The starting design was a 78-residue minibinder of three helices, set against a mostly helical face of a thioredoxin domain-containing protein from Streptomyces. Nothing was measured at the bench; all structures and effects on binding were computed.

Target sequence: MSDTTPSSTSGPVVLDVWCELQCPDCRTALDDIRALRARFGDRMDIRLRHFPLEKHQHAFAAAQASEEAFEQGQGWPYVEAVLADTERLATRGESFLVEVAAELGLDAEEFETALIDGRHILIVDADQAEGKAIGVTGTPTYVIGDERLDGGKSQEGLRERIEQIAERLLAP

Starting design: QEEREEFLEERREFLDEYFKLRDKALEHPEEFDPRDPNSPEYKIQQEAKEAAKNKGTPRERMRAYQEAYKELMEELLA

Computed backbone of the complex, before any changes:
Amino acid sequence: MSDTTPSSTSGPVVLDVWCELQCPDCRTALDDIRALRARFGDRMDIRLRHFPLEKHQHAFAAAQASEEAFEQGQGWPYVEAVLADTERLATRGESFLVEVAAELGLDAEEFETALIDGRHILIVDADQAEGKAIGVTGTPTYVIGDERLDGGKSQEGLRERIEQIAERLLAP
Amino acid sequence: QEEREEFLEERREFLDEYFKLRDKALEHPEEFDPRDPNSPEYKIQQEAKEAAKNKGTPRERMRAYQEAYKELMEELLA
């Protein structure tokens, strides 16, 4: 669900992170995401938005896998585990995705079925289409309020900028 | 390899069908939000998942899901 509502929100600040799980730059973004989660808690809703890059053979499958992990209640742990070893995803593909699910105690049979039956295709495709429409060209890309912040080349200073925008949006 | 190629072709055929249904659904955006638990499309996905549950091998469950999803979506879009 995209949030196009501008500055006068009474709920948490939404941070959308366009990401894909074969991208090493998205792995380095996890530290910033953890810090933002620690600082803002329930005042910031951090959402994974899918943007599988065409050059990454297994990114689309990994996006579907992460959606199944979210459905089974282990979404962020799954995302972190897959991003911890982007080389293994690149070389082993879907077998690595299923292995991570098993290591987290997910329902492996349901998980394996979810990778092939298409149940998560629409979510991934819709995120990618929205990302392209708002100008996302690489990962990670952050959207908060009306601002899009590109982290694909360098993430220096991005957390501080996100914090500034969030504090502004949260101000009474 | 030949088993892998058959699987990829079957999945490609499903994706072609899925995108046709999605294109029709995009003409009705209030009903087709895959993340909104109250949307008809979300409910159809849950019904299709349930219809496929315990249907044998993963490939059999895939086919059961896809058949149920297609039938339910076509009924909704009719």

The binder covered the target's exposed Ile116, Ile121, Leu122 and Ile123, using Phe7, Leu15 and Tyr18 from helix 1, Pro34 from the following loop and Met62 from helix 3. Salt bridges bordered this hydrophobic patch, running from binder Arg22 to target Asp125, from Arg35 to Glu67 and Asp127, and from Lys49 to Glu71. Each mutant was built on the best design so far, called the template, and compared with it.

Phe14Ser + Pro58Lys was predicted to stabilize the complex. In helix 1, Phe14 had only grazed target Asp117, Gly118 and Ile121, and serine made no lasting contact. In helix 3, Pro58 had scarcely reached target Thr113 and Ile116, whereas lysine lay against Glu112 and Ile116. A long, positive side chain plausibly suited this pairing of an acid and a hydrophobic residue, although neither replacement was tested alone. The mutant became the template.

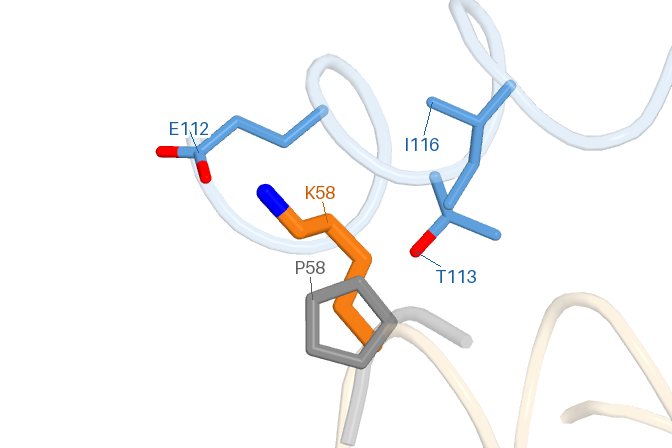
Pro58Lys beside target Glu112, Thr113 and Ile116, with the old side chain in gray, the new one in orange and target residues in blue. Dashes in these pictures mark polar contacts in a single prediction; only those that persist from model to model count as bonds in the text.

Arg11Tyr + Arg35Ser + Lys58Ser left predicted stability about where it was. Arg11 in helix 1 had formed a salt bridge with target Glu94, hydrogen-bonded to the Leu115 backbone and rested on Ile116. Tyrosine instead bonded to the target's Gly118 backbone and met Ile121 and Leu122. Ser35 lost the loop's salt bridges, and Ser58 only brushed target Phe60. The binder sat in a different pose, where new contacts may have offset the losses. The template was kept.

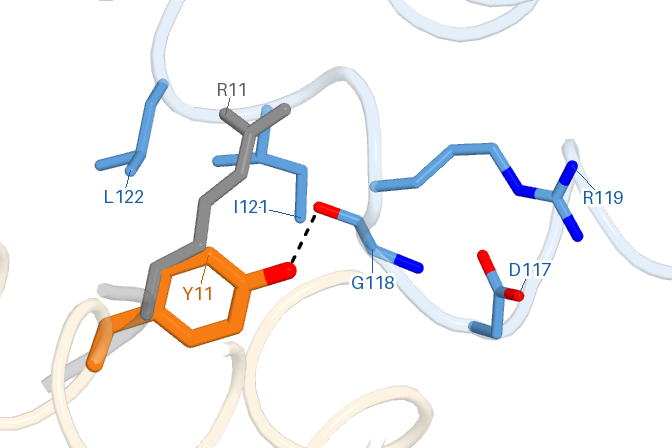
Arg11Tyr near target Gly118, Ile121 and Leu122, with the old binder laid onto the new pose.

Arg11Lys + Lys58Glu + Tyr65Trp was predicted to destabilize the complex severely. The mutant had no reliable placement, so only the old contacts offered clues. Lysine may have failed to reproduce the hydrogen bonding of Arg11, glutamate would have faced the like charge of target Glu112, and tryptophan may have been too bulky where Tyr65 in helix 3 had met target Asp117 and Arg119.

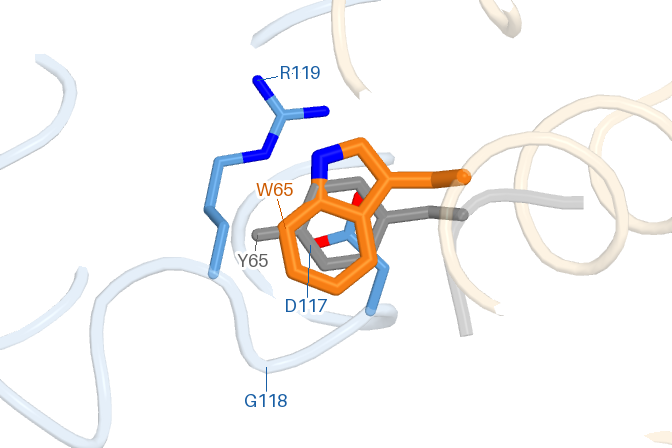
Tyr65Trp with target Asp117, Gly118 and Arg119.

A large destabilization was also predicted for Arg11Tyr + Pro34Asp + Tyr69Phe. Its position on the target was uncertain. Pro34 had rested on target Leu122 and Ile123, a nonpolar surface likely to be a poor home for aspartate, and the Arg11 salt bridge was removed as well. Tyr69 in helix 3 had made only glancing contact with target Leu122.

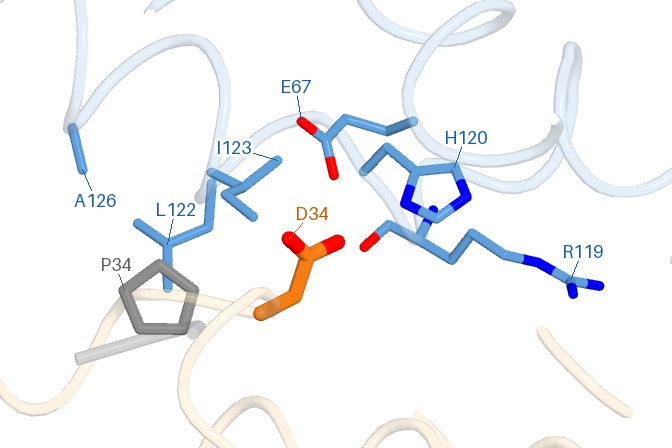
Pro34Asp near target Leu122, Ile123 and Ala126, with the mutant laid onto the template's pose.

Phe7Tyr + Pro34Met + Arg61His was predicted to destabilize the complex. Methionine kept proline's contacts with target Leu122 and Ile123, but Tyr7 hardly reached Ile116, which phenylalanine had covered. In helix 3, His61 touched target Thr113 and Asp117 without arginine's hydrogen bond to Thr113 or its contact with Glu109. Binder Met62 also came away from target Ile116 and Asp117, so looser packing around Ile116 was a plausible cause.

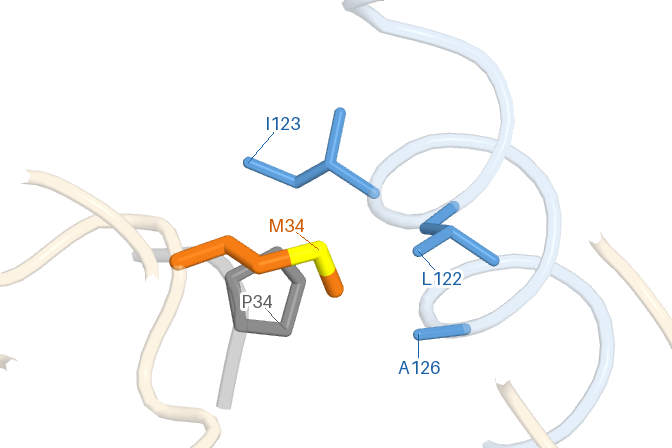
Pro34Met beside target Leu122, Ile123 and Ala126.

Leu15His + Pro29His + Gln45Ala was predicted to stabilize the complex greatly. In the template, Leu15 of helix 1 had only skimmed target Ile121. Histidine settled against Gly118 and Ile121 and hydrogen-bonded to the backbone of Ile116, which a leucine side chain could not do. Binder Tyr18 gained a bond to the target's Asp117 backbone, while Phe19 and Phe32 closed onto target Leu122. Neither His29 nor Ala45 held a contact, though Gln45 had brushed target Arg119. His15 was the most visible candidate, but the gain belonged to all three replacements together, and all entered the template.

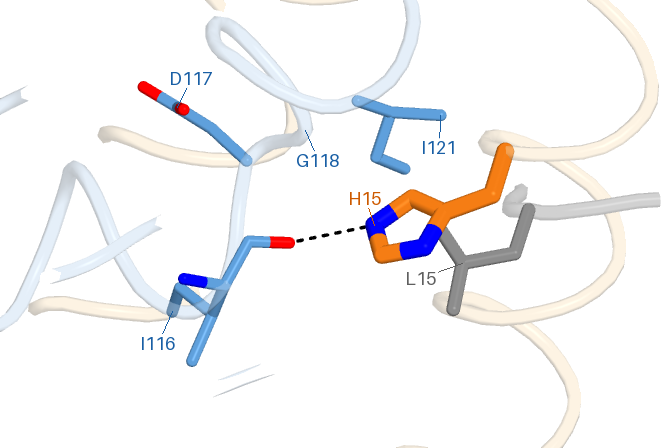
Leu15His with target Ile116, Asp117, Gly118 and Ile121.

With Arg11Phe + Arg22Leu + Lys49Thr, the prediction was a sharply destabilized complex. No dependable pose emerged. The three original side chains, on helices 1 and 2, had paired with target Glu94, Asp125 and Glu71, respectively. Removing so much positive charge opposite an acidic surface probably cost more than neutral side chains could repay.

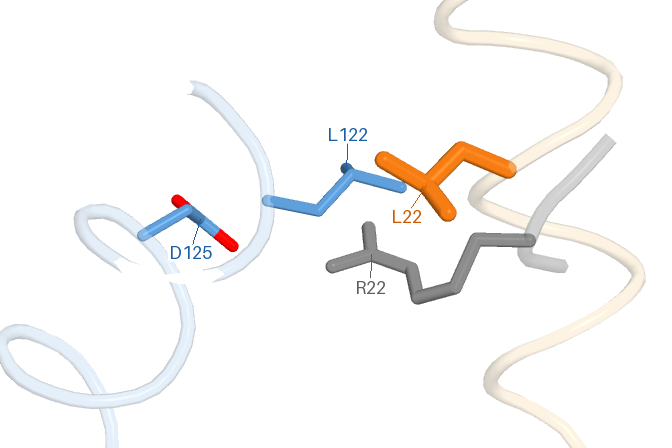
Arg22Leu near target Leu122 and Asp125, with the mutant superposed on the template's pose.

Lys49His + Lys58Ser strongly destabilized the modelled complex. The lysines had formed salt bridges with target Glu71 and Glu112 and leaned on Arg119 and Ile116. Shorter, largely uncharged side chains presumably supplied neither the reach nor the charge, though the mutant could not be placed well enough to check.

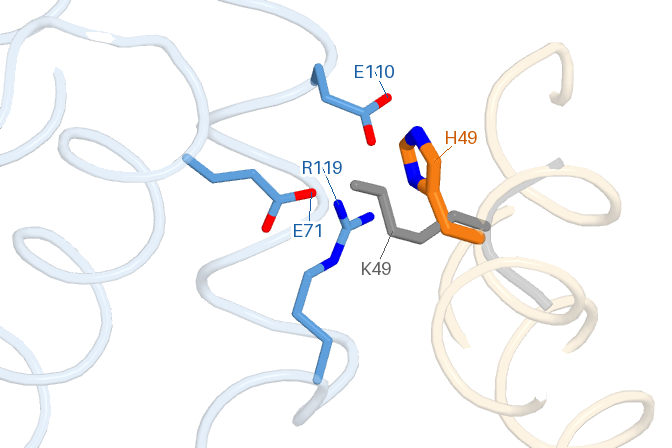
Lys49His near target Glu71, Glu110 and Arg119, shown in the template's pose.

Phe7Tyr + Arg11Met was predicted to destabilize the complex by a wide margin. Both helix 1 residues had covered target Ile116, and their new contacts could not be assigned with confidence. Methionine offered length without arginine's bonds to target Glu94 and Leu115, while tyrosine brought a hydroxyl to a nonpolar contact. Either could have contributed.

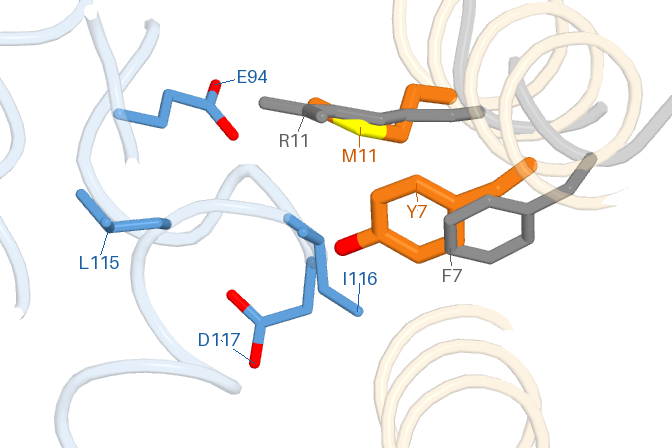
Arg11Met and Phe7Tyr near target Glu94, Leu115 and Ile116, overlaid on the template's pose.

For Asp16Gln + Glu31Thr, the prediction was a more stable complex. Neither position, in helix 1 and the loop respectively, held a target contact before or after. Elsewhere, binder Arg61 switched its salt bridge from target Glu109 to Glu110 and approached the like charge of Arg119. These contacts did not clearly explain the gain, though shedding two acids may have eased long-range repulsion from the acidic target. Both replacements were carried forward.

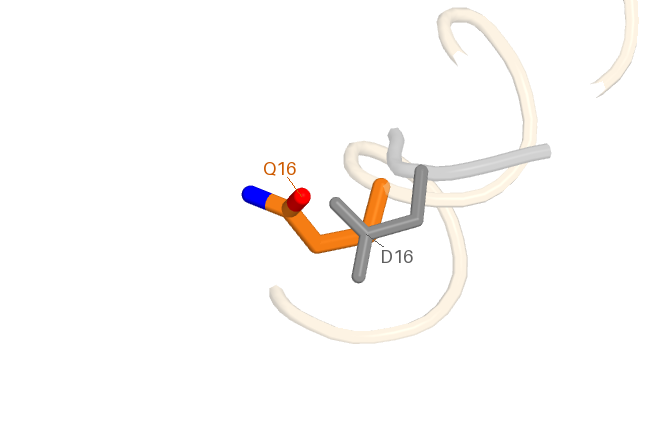
Asp16Gln, with no target residue close enough to be drawn.

Gln46Arg + Lys55Tyr was predicted neither to stabilize nor to destabilize the complex appreciably. Arg46 in helix 2 turned a faint contact with target Glu71 into a salt bridge, while loop position 55 stayed clear of the target. Binder Lys58 lost its bridge to target Glu112, so one ion pair may simply have been traded for another. The template stood.

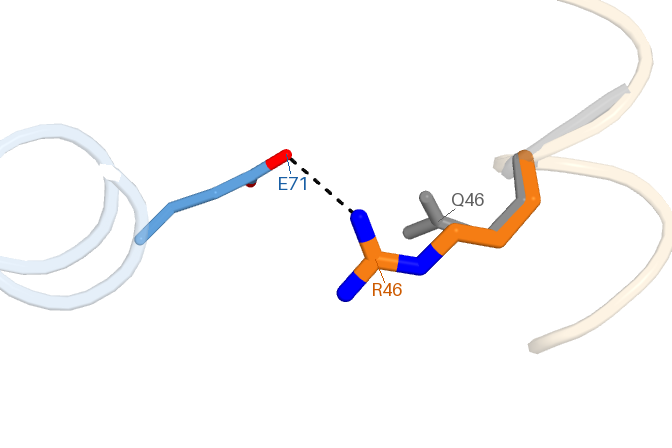
Gln46Arg beside target Glu71.

Glu5Arg + Lys20Glu made little difference to computed stability. Both helix 1 positions lacked lasting target contacts before and after, and the opposing charge reversals left the net charge unchanged, which fitted the flat result. Neither was adopted.

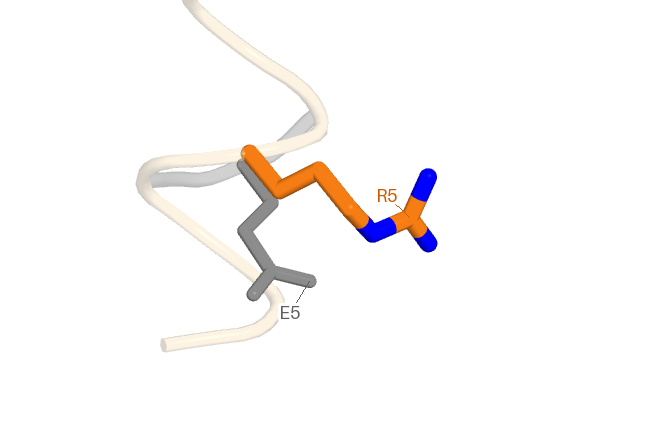
Glu5Arg, with no target residue near enough to appear.

Arg35Phe + Tyr69Arg was predicted to destabilize the complex heavily. From the loop, Arg35 had bridged target Glu67 and Asp127, hydrogen-bonded to His50 and lain on Ile123, despite the nearby positive charge of Arg49. Phenylalanine could make none of those polar bonds. Their loss was a likely cause, but without a trustworthy pose, harm from Arg69, where tyrosine had grazed target Leu122, could not be excluded.

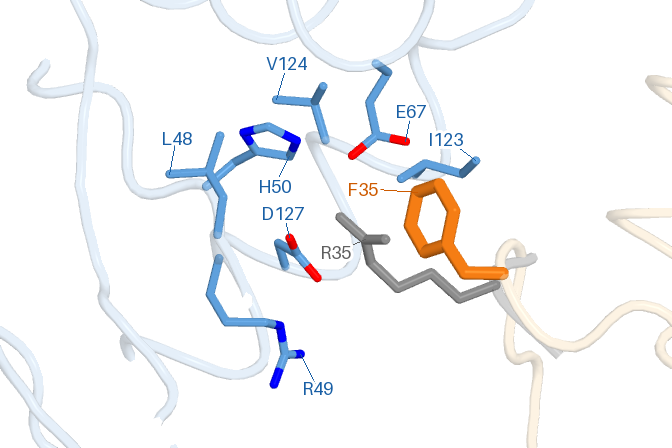
Arg35Phe among target His50, Glu67, Ile123 and Asp127, with the mutant laid onto the template's pose.

Predicted stability was essentially unchanged by Arg22Lys + Lys49Leu + Lys58Arg. Lys22 preserved the contact with target Leu122 and the bridge to Asp125. Arg58 preserved those with target Glu112 and Ile116 and added Thr113. Leu49 gave up the bridge to target Glu71 but still lay against Arg119, now without charge repulsion, and these effects may have balanced. The template was retained.

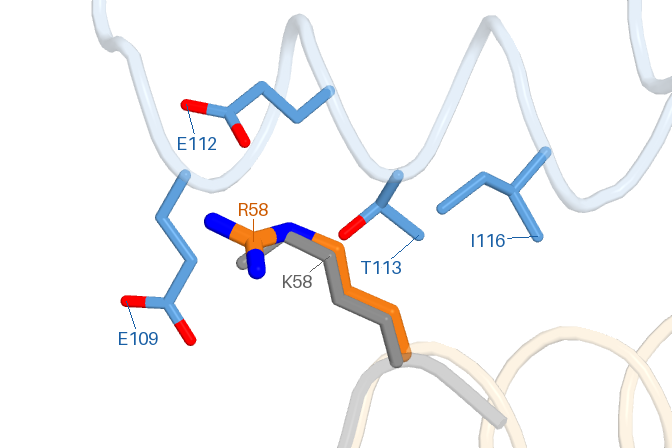
Lys58Arg with target Glu109, Glu112, Thr113 and Ile116.

Arg11Ile + Phe32Tyr produced a large predicted destabilization. Isoleucine still touched target Ile116 but lost the bonds to Glu94 and the Leu115 backbone, while Tyr32 in the loop kept the contact with target Leu122. Binder Arg61 also moved from target Glu110 and Thr113 to Glu109. The result suggested that, in this pose, nonpolar contact alone was insufficient at position 11.

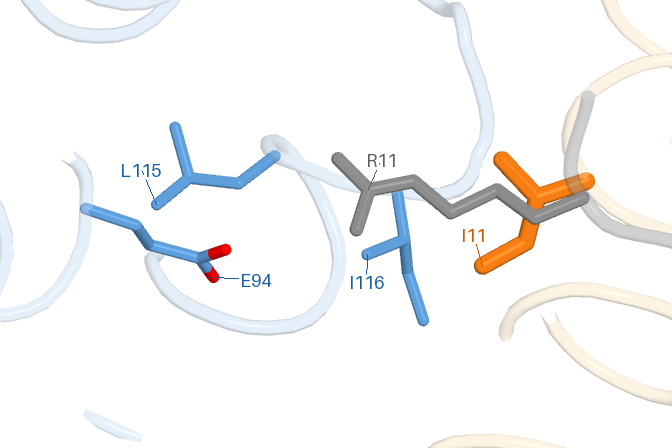
Arg11Ile beside target Glu94, Leu115 and Ile116.

Phe19Tyr + Met62Gln was predicted to destabilize the complex. Tyr19 retained target Ile121, Leu122 and Asp125, and Gln62 retained Ile116 and Asp117. Binder Pro34 left target Ala126, while Tyr18 gained contacts with target Asp117 and Ile121. These shifts gave no clear explanation, although burying more polar groups against hydrophobic residues may have carried a cost.

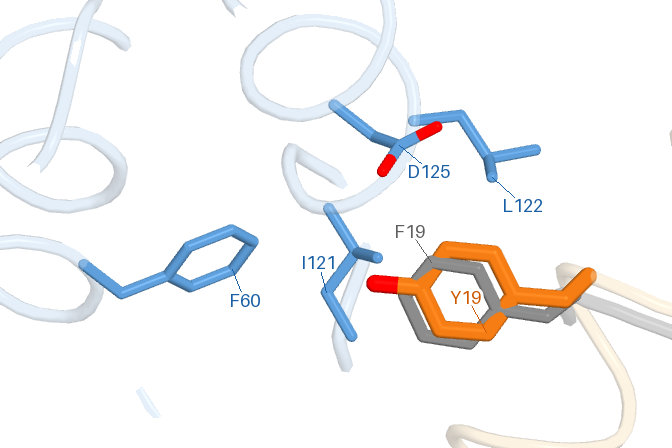
Phe19Tyr with target Phe60, Ile121, Leu122 and Asp125.

Arg11His + Phe32Gln left the modelled complex far less stable. Histidine kept only the contact with target Ile116, again without arginine's polar bonds. Gln32 let go of target Leu122, as did binder Tyr18 and Phe19, and His15 slipped off target Gly118. New contacts from binder Glu41 to Leu122 and from Arg22 to Asp125 apparently did not compensate.

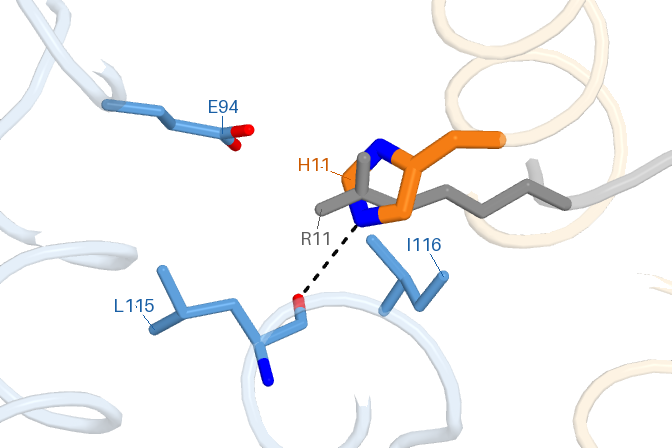
Arg11His beside target Glu94, Leu115 and Ile116.

The best design overall was the template carrying Phe14Ser + Leu15His + Asp16Gln + Pro29His + Glu31Thr + Gln45Ala + Pro58Lys. It was predicted to form a far more stable complex than the starting design, and its interface was modelled with confidence.

Final design: QEEREEFLEERRESHQEYFKLRDKALEHHETFDPRDPNSPEYKIAQEAKEAAKNKGTKRERMRAYQEAYKELMEELLA

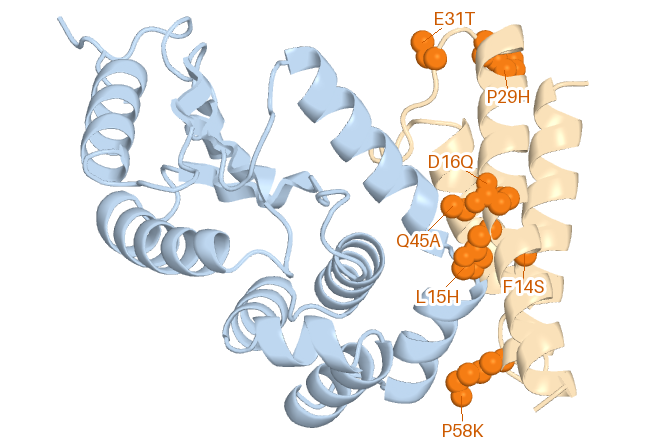
The whole final complex, with the target in pale blue, the binder in pale orange and the side chains that differ from the start as orange spheres.

The predictions favored a binder that covered the target's hydrophobic patch with nonpolar and aromatic side chains: Phe7 and Met62 on target Ile116, Tyr18, Phe19 and Phe32 around Leu122, and Pro34 on Ile123. Beside target Gly118, they favored rings able to both pack and hydrogen-bond to exposed backbone, as binder His15 and Tyr18 did.

Around the patch, long positive side chains were preferred opposite the target's acids, notably binder Arg11 at Glu94 and Arg35 at Glu67 and Asp127. Every mutant lacking either arginine fared far worse, apart from one that bound in a different pose. Binder positions 22 and 58 accepted lysine or arginine, and position 49 tolerated leucine when those two stayed positive. Fewer acids outside the interface also accompanied a predicted gain.

The changes to avoid were adding polarity at binder positions 7, 19, 32 and 62, placing acids at 34 or 58, and stripping several salt bridges at once. Because replacements always came in groups, these preferences remained inferences about the individual positions.